The target is the MATH domain of the Arabidopsis thaliana protein At2g42470: QTSFTFEIDNFLEKGDAISPIFISGGCEWFIRVWQIEDHLAVTLSVPNLESLRYGWERRTKYSFIVLNQSGRELERTFEVEGLFCTELLEWCHPKVMPTNKLQEVCLENNKLIIEVQV

The starting binder is a nanobody: EVQLLESGGGEVQPGGSLRLSCAASGFTFSDNIMSWYRQAPGKQREWVSTITKSGRTAYAESVKGRFTISRDNAKNTLYLQMSSLRAEDTAVYYCAKPPRPGVAYPGYSGELDYWGQGTLVTVKP

Backbone model:
């Protein structure tokens, strides 16, 4: 299991951010950090569908963590074992953090910091 | 227009089995990933299982090895075979079509595009 950290400046203005591609377990991944209704949402995705073999699949455990600037955990999703395959490339946690708490975090830090453990 | 109708719930002893069904209409069932969720009294709705168009499956850890999701695309029907039932499995079980095909939502969304009315499963103490 590997962690990747995505730092987003000015998230309240942007509202939606996509990470660089990162590698874990020999597989490429990216995250999208966005908002659904009144919550911060985070999606773990496999890129480049067209480069995947027919019948490709990966089962992997993942979780998301929201951090402050000193590395202290503010929120954590429960761990899920996701199935990723050519029919199912994305897994979304739609309620990672309530919007009002998100606003406080972003104003204090001028950053939103998301760690994904995959 | 999209309709999902769950059935097969009931009372059962611990260690027992039940088979839930969900009849789907108003959309192309075979083109969609389908999921089961459940909601225990006083709790938020939680994800149980997902099945892809081709029949690949994923399960919440709490039900892995005990529950089997399946589908019959010719009958537009989703199934959940539950075995080794425990008191903790008592809940209303919901069939769901996700807001976006190809995305799974293990955290509760509350506002998924389409839910059924649910079917109650009660596991006696």
């Amino acid at each position: 299991q590997t962690s990747f950290t995505f730092e987003i400046d000015n998230f309240l203005e942007k509202g939606d951010a996509i990470s660089p591609i990162f590698i874990s377990g020999g597989c490429e991944w990216f995250i999208r950090v966005w908002q659904i209704e009144d919550h911060l949402a985070v999606t773990l995705s496999v890129p480049n569908l067209e480069s995947l073999r027919y019948g490709w699949e990966r089962r992997t455990k993942y979780s998301f963590i929201v951090l402050n600037q000193s590395g202290r955990e503010l929120e954590r999703t429960f761990e899920v074992e996701g199935l990723f395959c050519t029919e199912l490339l994305e897994w979304c946690h739609p309620k990672v953090m309530p919007t009002n708490k998100l606003q406080e975090v972003c104003l204090e830090n001028n950053k939103l910091i998301i760690e994904v453990q995959v | 227009e999209v309709q999902l109708l769950e059935s097969g719930g009931g009372e059962v002893q611990p260690g027992g089995s039940l088979r839930l069904s969900c009849a789907a209409s108003g959309f192309t069932f075979s083109d969609n990933i389908m999921s089961w969720y459940r909601q225990a009294p006083g709790k938020q709705r939680e994800w149980v299982s997902t099945i892809t168009k081709s029949g690949r499956t994923a399960y919440a850890e709490s039900v892995k090895g005990r529950f089997t999701i399946s589908r019959d695309n010719a009958k537009n029907t989703l199934y959940l075979q539950m075995s080794s039932l425990r008191a903790e499995d008592t809940a209303v079980y919901y069939c769901a079509k996700p807001p976006r095909p190809g995305v799974a939502y293990p955290g509760y969304s509350g506002e998924l595009d389409y839910w059924g009315q649910g079917t109650l499963v009660t596991v006696k103490p």

The site centers on the target's stretch from E87 to H93. The nanobody's CDR3 pairs with this backbone and rests against L88 and W91, while CDR2 hydrogen-bonds to E87. Numbering runs sequentially along each chain, with no antibody scheme.

All structures and binding outcomes here are predictions from a modeled interface, and none is measured. Each candidate is built on the best design so far, the template, and compared with it.

The first candidate makes I33->V in CDR1 and is computed to be slightly unfavorable. Isoleucine leans on the target's L88, whereas the shorter valine only grazes target E87. Losing a small hydrophobic contact plausibly explains the small cost, and I33 stays.

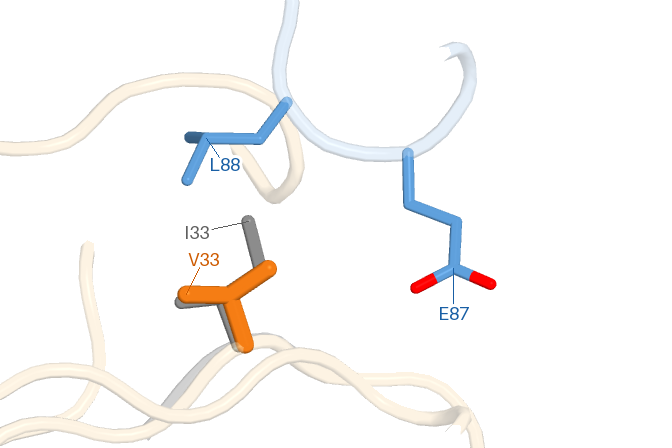
I33->V beside target E87 and L88, with the old side chain in gray, the new one in orange and target residues in blue. In every panel, a dashed line is a polar contact in that particular model; the text counts only contacts that most of the models share.

G110->D, in CDR3, is computed to be about neutral. Glycine has no lasting contact, and aspartate forms a salt bridge with target K95. However, the bridge from binder R100 to target E90 disappears, so gain and loss may cancel. The template is unchanged.

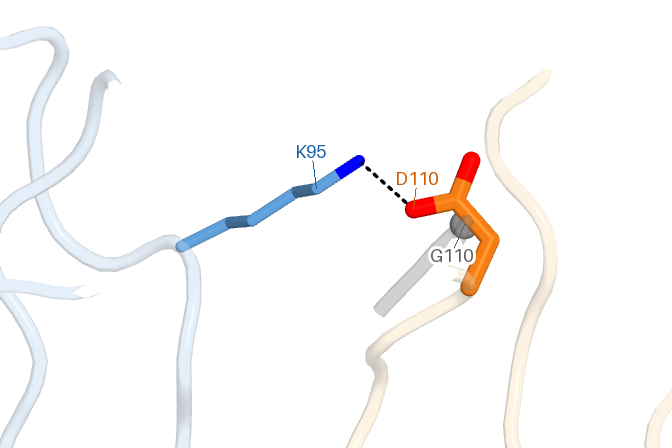
G110->D with target K95.

Together, the CDR3 substitutions V103->R and Y108->Q are computed to be unfavorable. Arginine keeps valine's contact with target E90, adds a salt bridge to it and reaches W34 and C92, but sits near the target's positive R32. Binder R100 loses its own bridge to E90, suggesting competition. Glutamine rests on target K95, which tyrosine only brushed. Their effects cannot be separated, and neither is kept.

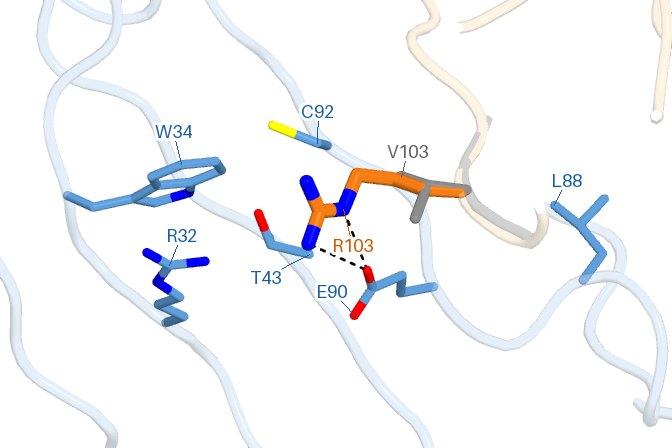
V103->R among target R32, W34, E90 and C92.

A104->I, also in CDR3, is computed to be unfavorable. Alanine sits against target L88 and W91 while its backbone bonds to E90 and C92. With isoleucine the binder shifts, and the residue lies along target T86 through L89 without those bonds. It is probably too bulky for this loop arrangement, and is dropped.

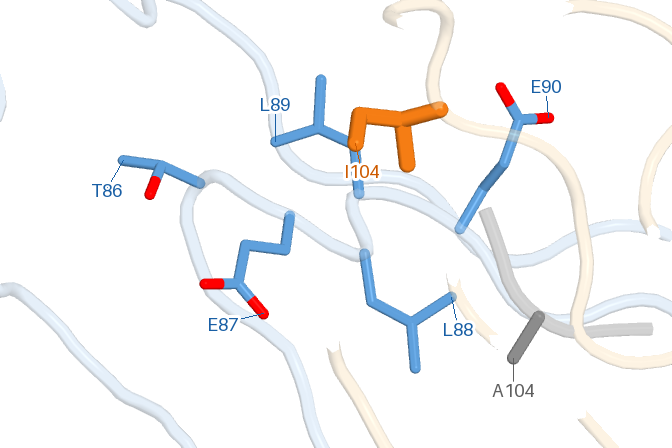
A104->I near target T86 through E90, with the old binder laid onto the new pose.

The CDR3 pair P106->R and G107->V is computed to be favorable. Arginine retains proline's contacts with target V80, W91 and H93 and adds hydrogen bonds to Y62 and the E81 backbone. Its own backbone, which has the amide hydrogen that proline lacks, pairs with target C92. Valine settles on target P94 and K95, where glycine made only glancing contacts. Either could contribute, and both enter the template.

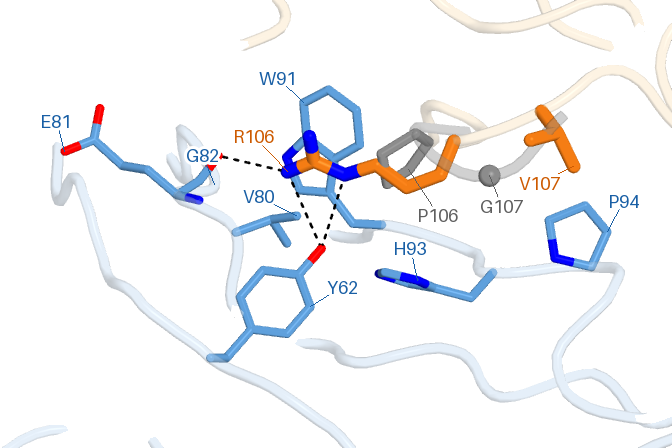
P106->R and G107->V with target Y62, V80, E81, W91, H93 and P94.

On this template, A104->V is computed to be favorable. Valine preserves the backbone bonds to target E90 and C92 and the contact with W91, and reaches L88, which alanine no longer does here. It seems to fill the space without displacing the loop as isoleucine did, although that was on a different template. V104 is carried forward.

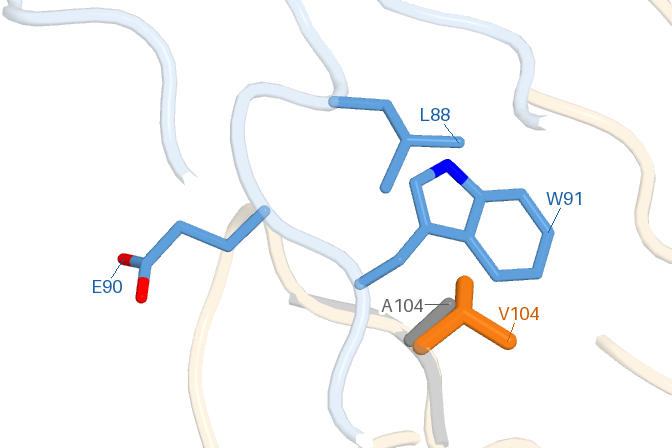
A104->V with target L88, E90 and W91.

In CDR2, T52->Y is computed to be strongly unfavorable. Threonine nestles against target E87 and hydrogen-bonds to it. With tyrosine, the binder cannot be placed reliably, so there are no new contacts to interpret. The ring may simply not fit where a small hydroxyl-bearing residue does. T52 remains.

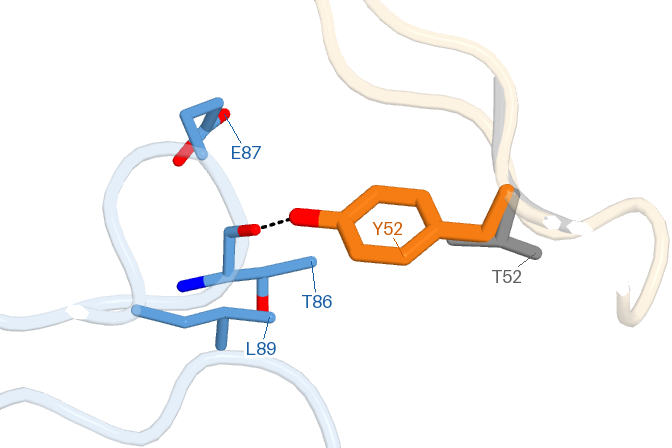
T52->Y near target T86, E87 and L89, with the old binder laid onto the new pose.

A58->V, further along CDR2, is computed to make little difference. Both side chains touch target L83 and W91, so the extra carbons find no new partner. The template keeps alanine.

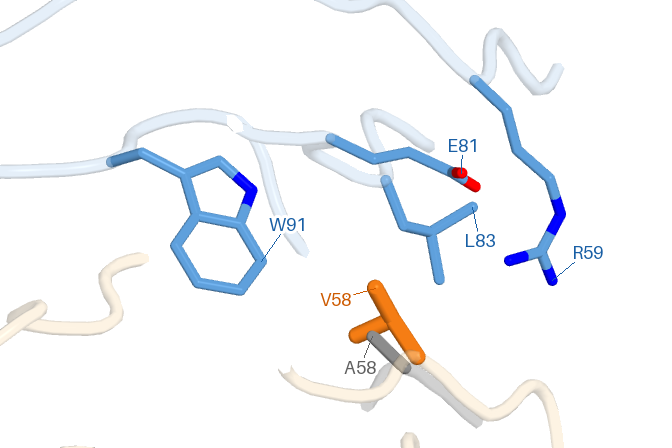
A58->V with target R59, E81, L83 and W91.

The reversion R106->P is computed to be unfavorable. The binder moves, and proline keeps only the contact with target W91, giving up V80, H93 and arginine's hydrogen bonds. Because binder V107 is still present, this indicates that R106 matters in its own right, and it is retained.

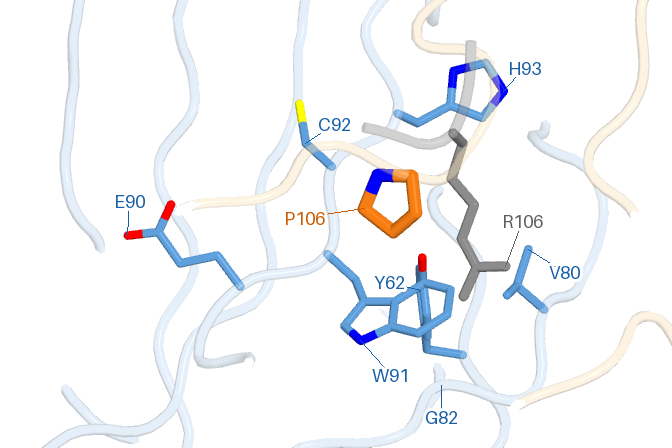
R106->P with target Y62, V80, W91, C92 and H93.

At the same position, R106->M is computed to be roughly neutral. Methionine covers target V80, W91 and H93 and keeps the backbone pairing with C92, but loses the bonds to Y62 and E81. A long side chain lying across this patch therefore seems more important than a charged tip. The template still carries arginine.

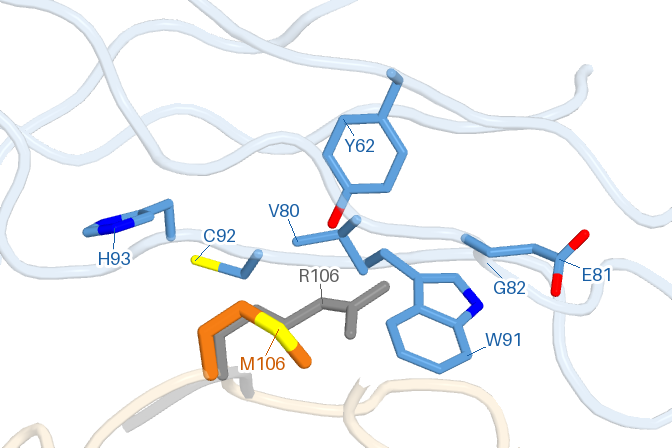
R106->M with target Y62, V80, E81, W91, C92 and H93.

The candidate with G102->R in CDR3 is computed to be favorable. Glycine offers only backbone bonds to target L89 and E90. Arginine keeps them, stretches over L49, E87, L88 and L89, and hydrogen-bonds to the T86 backbone. Its flexible hydrocarbon stem and polar tip appear to suit this mix of leucines and exposed oxygens. R102 joins the template.

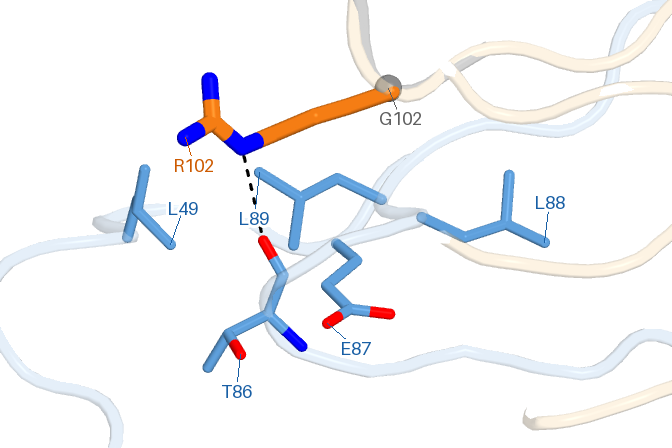
G102->R with target L49 and T86 through L89.

S109->L, later in CDR3, is computed to be strongly unfavorable. Serine rests on target P94. In a shifted pose, leucine instead contacts target F78, V80, W91 and H93 and pairs with the C92 backbone, largely the role binder R106 plays in the template. A hydrophobic residue here may pull the loop out of register. Serine stays.

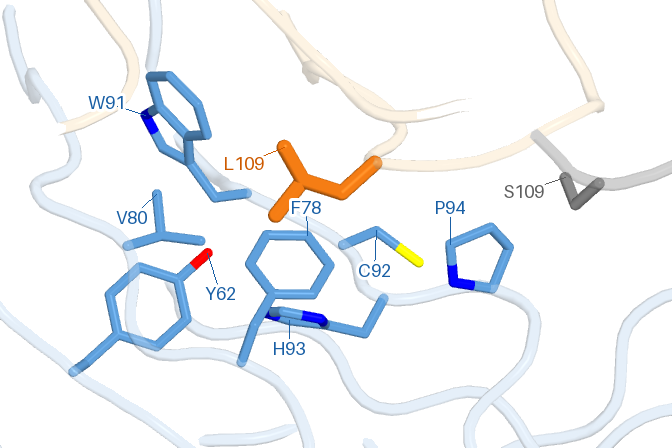
S109->L near target F78, V80, W91, H93 and P94, with the old binder laid onto the new pose.

Next door, Y108->W is computed to be about neutral. Tyrosine only skims target P94 and K95, and tryptophan finds no steady partner. The position seems peripheral, so a larger ring buys nothing and is not adopted.

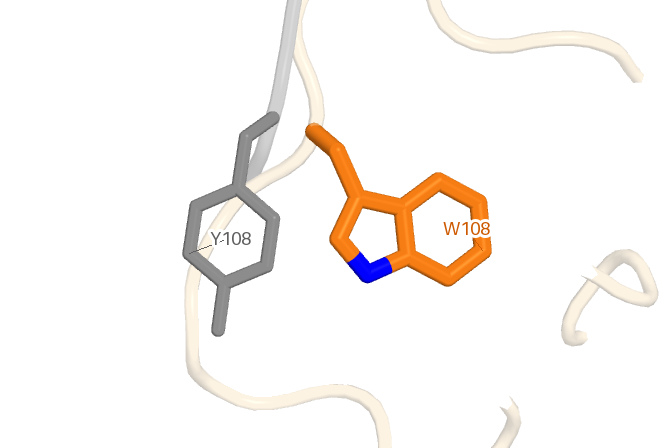
Y108->W, with no target residue close enough to be drawn.

Combining R56->Y in CDR2 with G110->N in CDR3 is computed to be strongly unfavorable. Tyrosine touches target E57 and C85 but cannot replace arginine's salt bridge to E57. Asparagine loses glycine's faint contact with target I36 and E37, and binder R102 lets go of target L49, T86 and L88. The missing bridge is a plausible cause, but neither substitution is tested alone. Both are discarded.

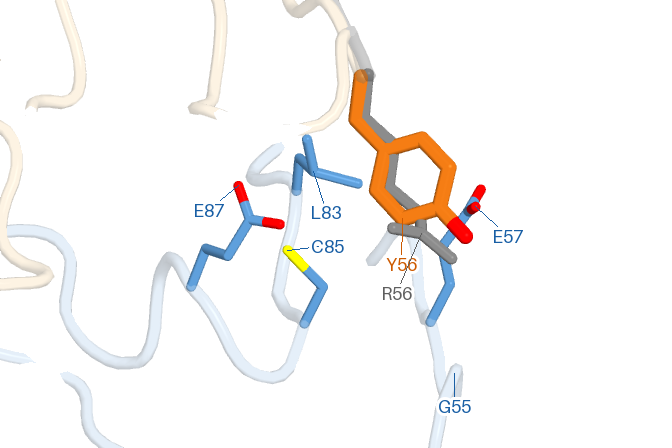
R56->Y with target G55, E57, L83, C85 and E87.

Y105->P with R106->G, in the middle of CDR3, is computed to be strongly unfavorable. Tyrosine lies on target C92 and P94, whereas proline ends up at E87 through L89 and pairs with the backbone of L89 and E90. Glycine keeps only fleeting contacts in place of arginine's packing and hydrogen bonds. The binder has shifted, perhaps because the loop loses large side chains and changes its backbone preferences at once. The template stands.

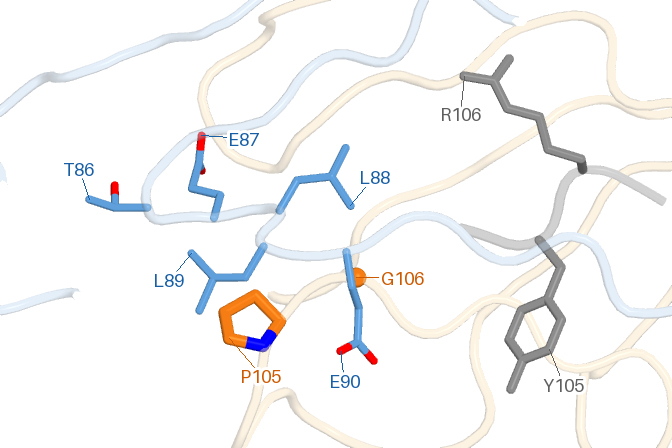
Y105->P and R106->G near target T86 through E90, with the old binder laid onto the new pose.

R102->Y is computed to be strongly unfavorable. The backbone bonds to target L89 and E90 survive, and the ring lies against those residues, but arginine's contacts with L49, T86, E87 and L88 are gone. A rigid ring apparently cannot follow the same path across the surface, so R102 is kept.

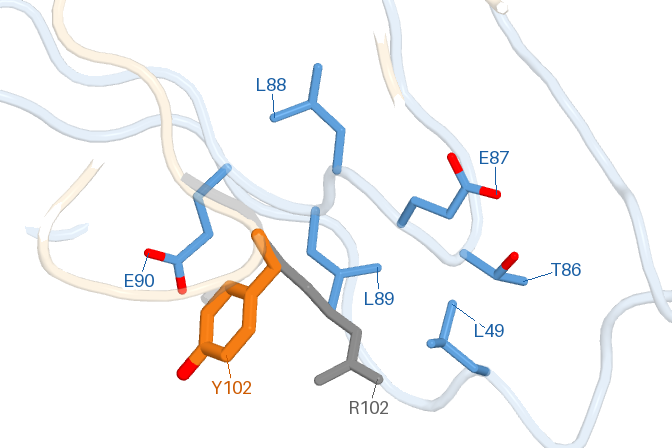
R102->Y with target L49 and T86 through E90.

The substitution S109->V is computed to be strongly unfavorable. Valine leaves serine's place on target P94 for W91, H93 and the C92 backbone, and the binder moves with it. This echoes leucine, suggesting that even a modest hydrophobic side chain here encourages a different loop register. S109 remains.

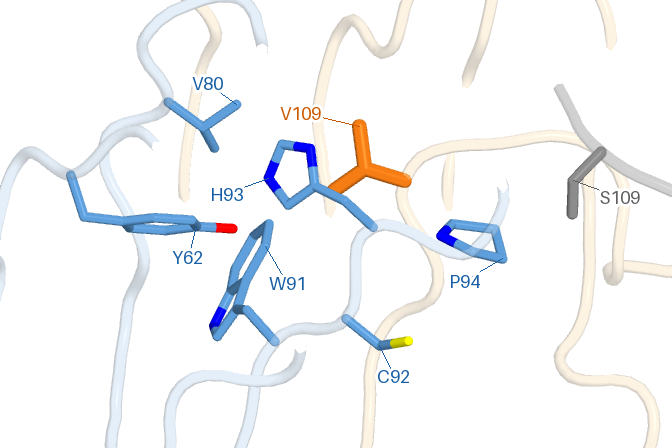
S109->V near target W91, C92, H93 and P94, with the old binder laid onto the new pose.

On its own, R106->G is computed to be strongly unfavorable. Glycine still pairs with the target's C92 backbone, but the contacts with V80, W91 and H93 and the bonds to Y62 and E81 vanish. Since methionine does without those bonds at little cost, lost packing is the likelier cause, perhaps along with a floppier loop. Arginine stays.

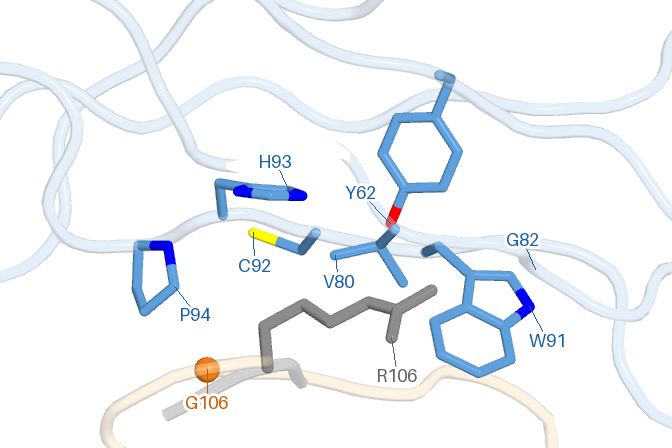
R106->G with target Y62, V80, W91, C92 and H93.

The best design carries G102->R, A104->V, P106->R and G107->V. It has a confidently modeled interface and is computed to be far more favorable than the start: EVQLLESGGGEVQPGGSLRLSCAASGFTFSDNIMSWYRQAPGKQREWVSTITKSGRTAYAESVKGRFTISRDNAKNTLYLQMSSLRAEDTAVYYCAKPPRPRVVYRVYSGELDYWGQGTLVTVKP

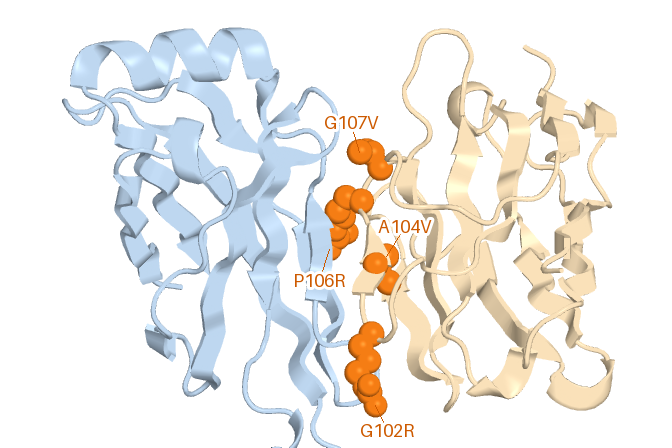
The whole final complex, with the target in pale blue, the binder in pale orange and side chains that differ from the start as orange spheres.

For this target, the predictions favor a CDR3 that pairs its backbone with target L89, E90 and C92 and covers the neighboring surface with well-fitted side chains. Binder position 102 does best with arginine reaching toward target L49 and T86. Position 104 suits a compact valine against target L88 and W91. Position 106 needs a long, flexible side chain, arginine or methionine, across target V80, W91 and H93. Binder V107 adds contact with target P94 and K95, though its separate value is untested.

In CDR2, the predictions support keeping the small, polar T52 at target E87 and, less certainly, the positive R56 at target E57. Binder I33 is slightly preferred to valine, while extra bulk at 58 or 108 and a negative charge at 110 bring no predicted gain. The binder substitutions to avoid are tyrosine at 52 or 102, glycine or proline at 106, hydrophobic residues at 109 and probably isoleucine at 104. Added contacts tend to help predicted binding when they leave the loop's backbone pairing in register.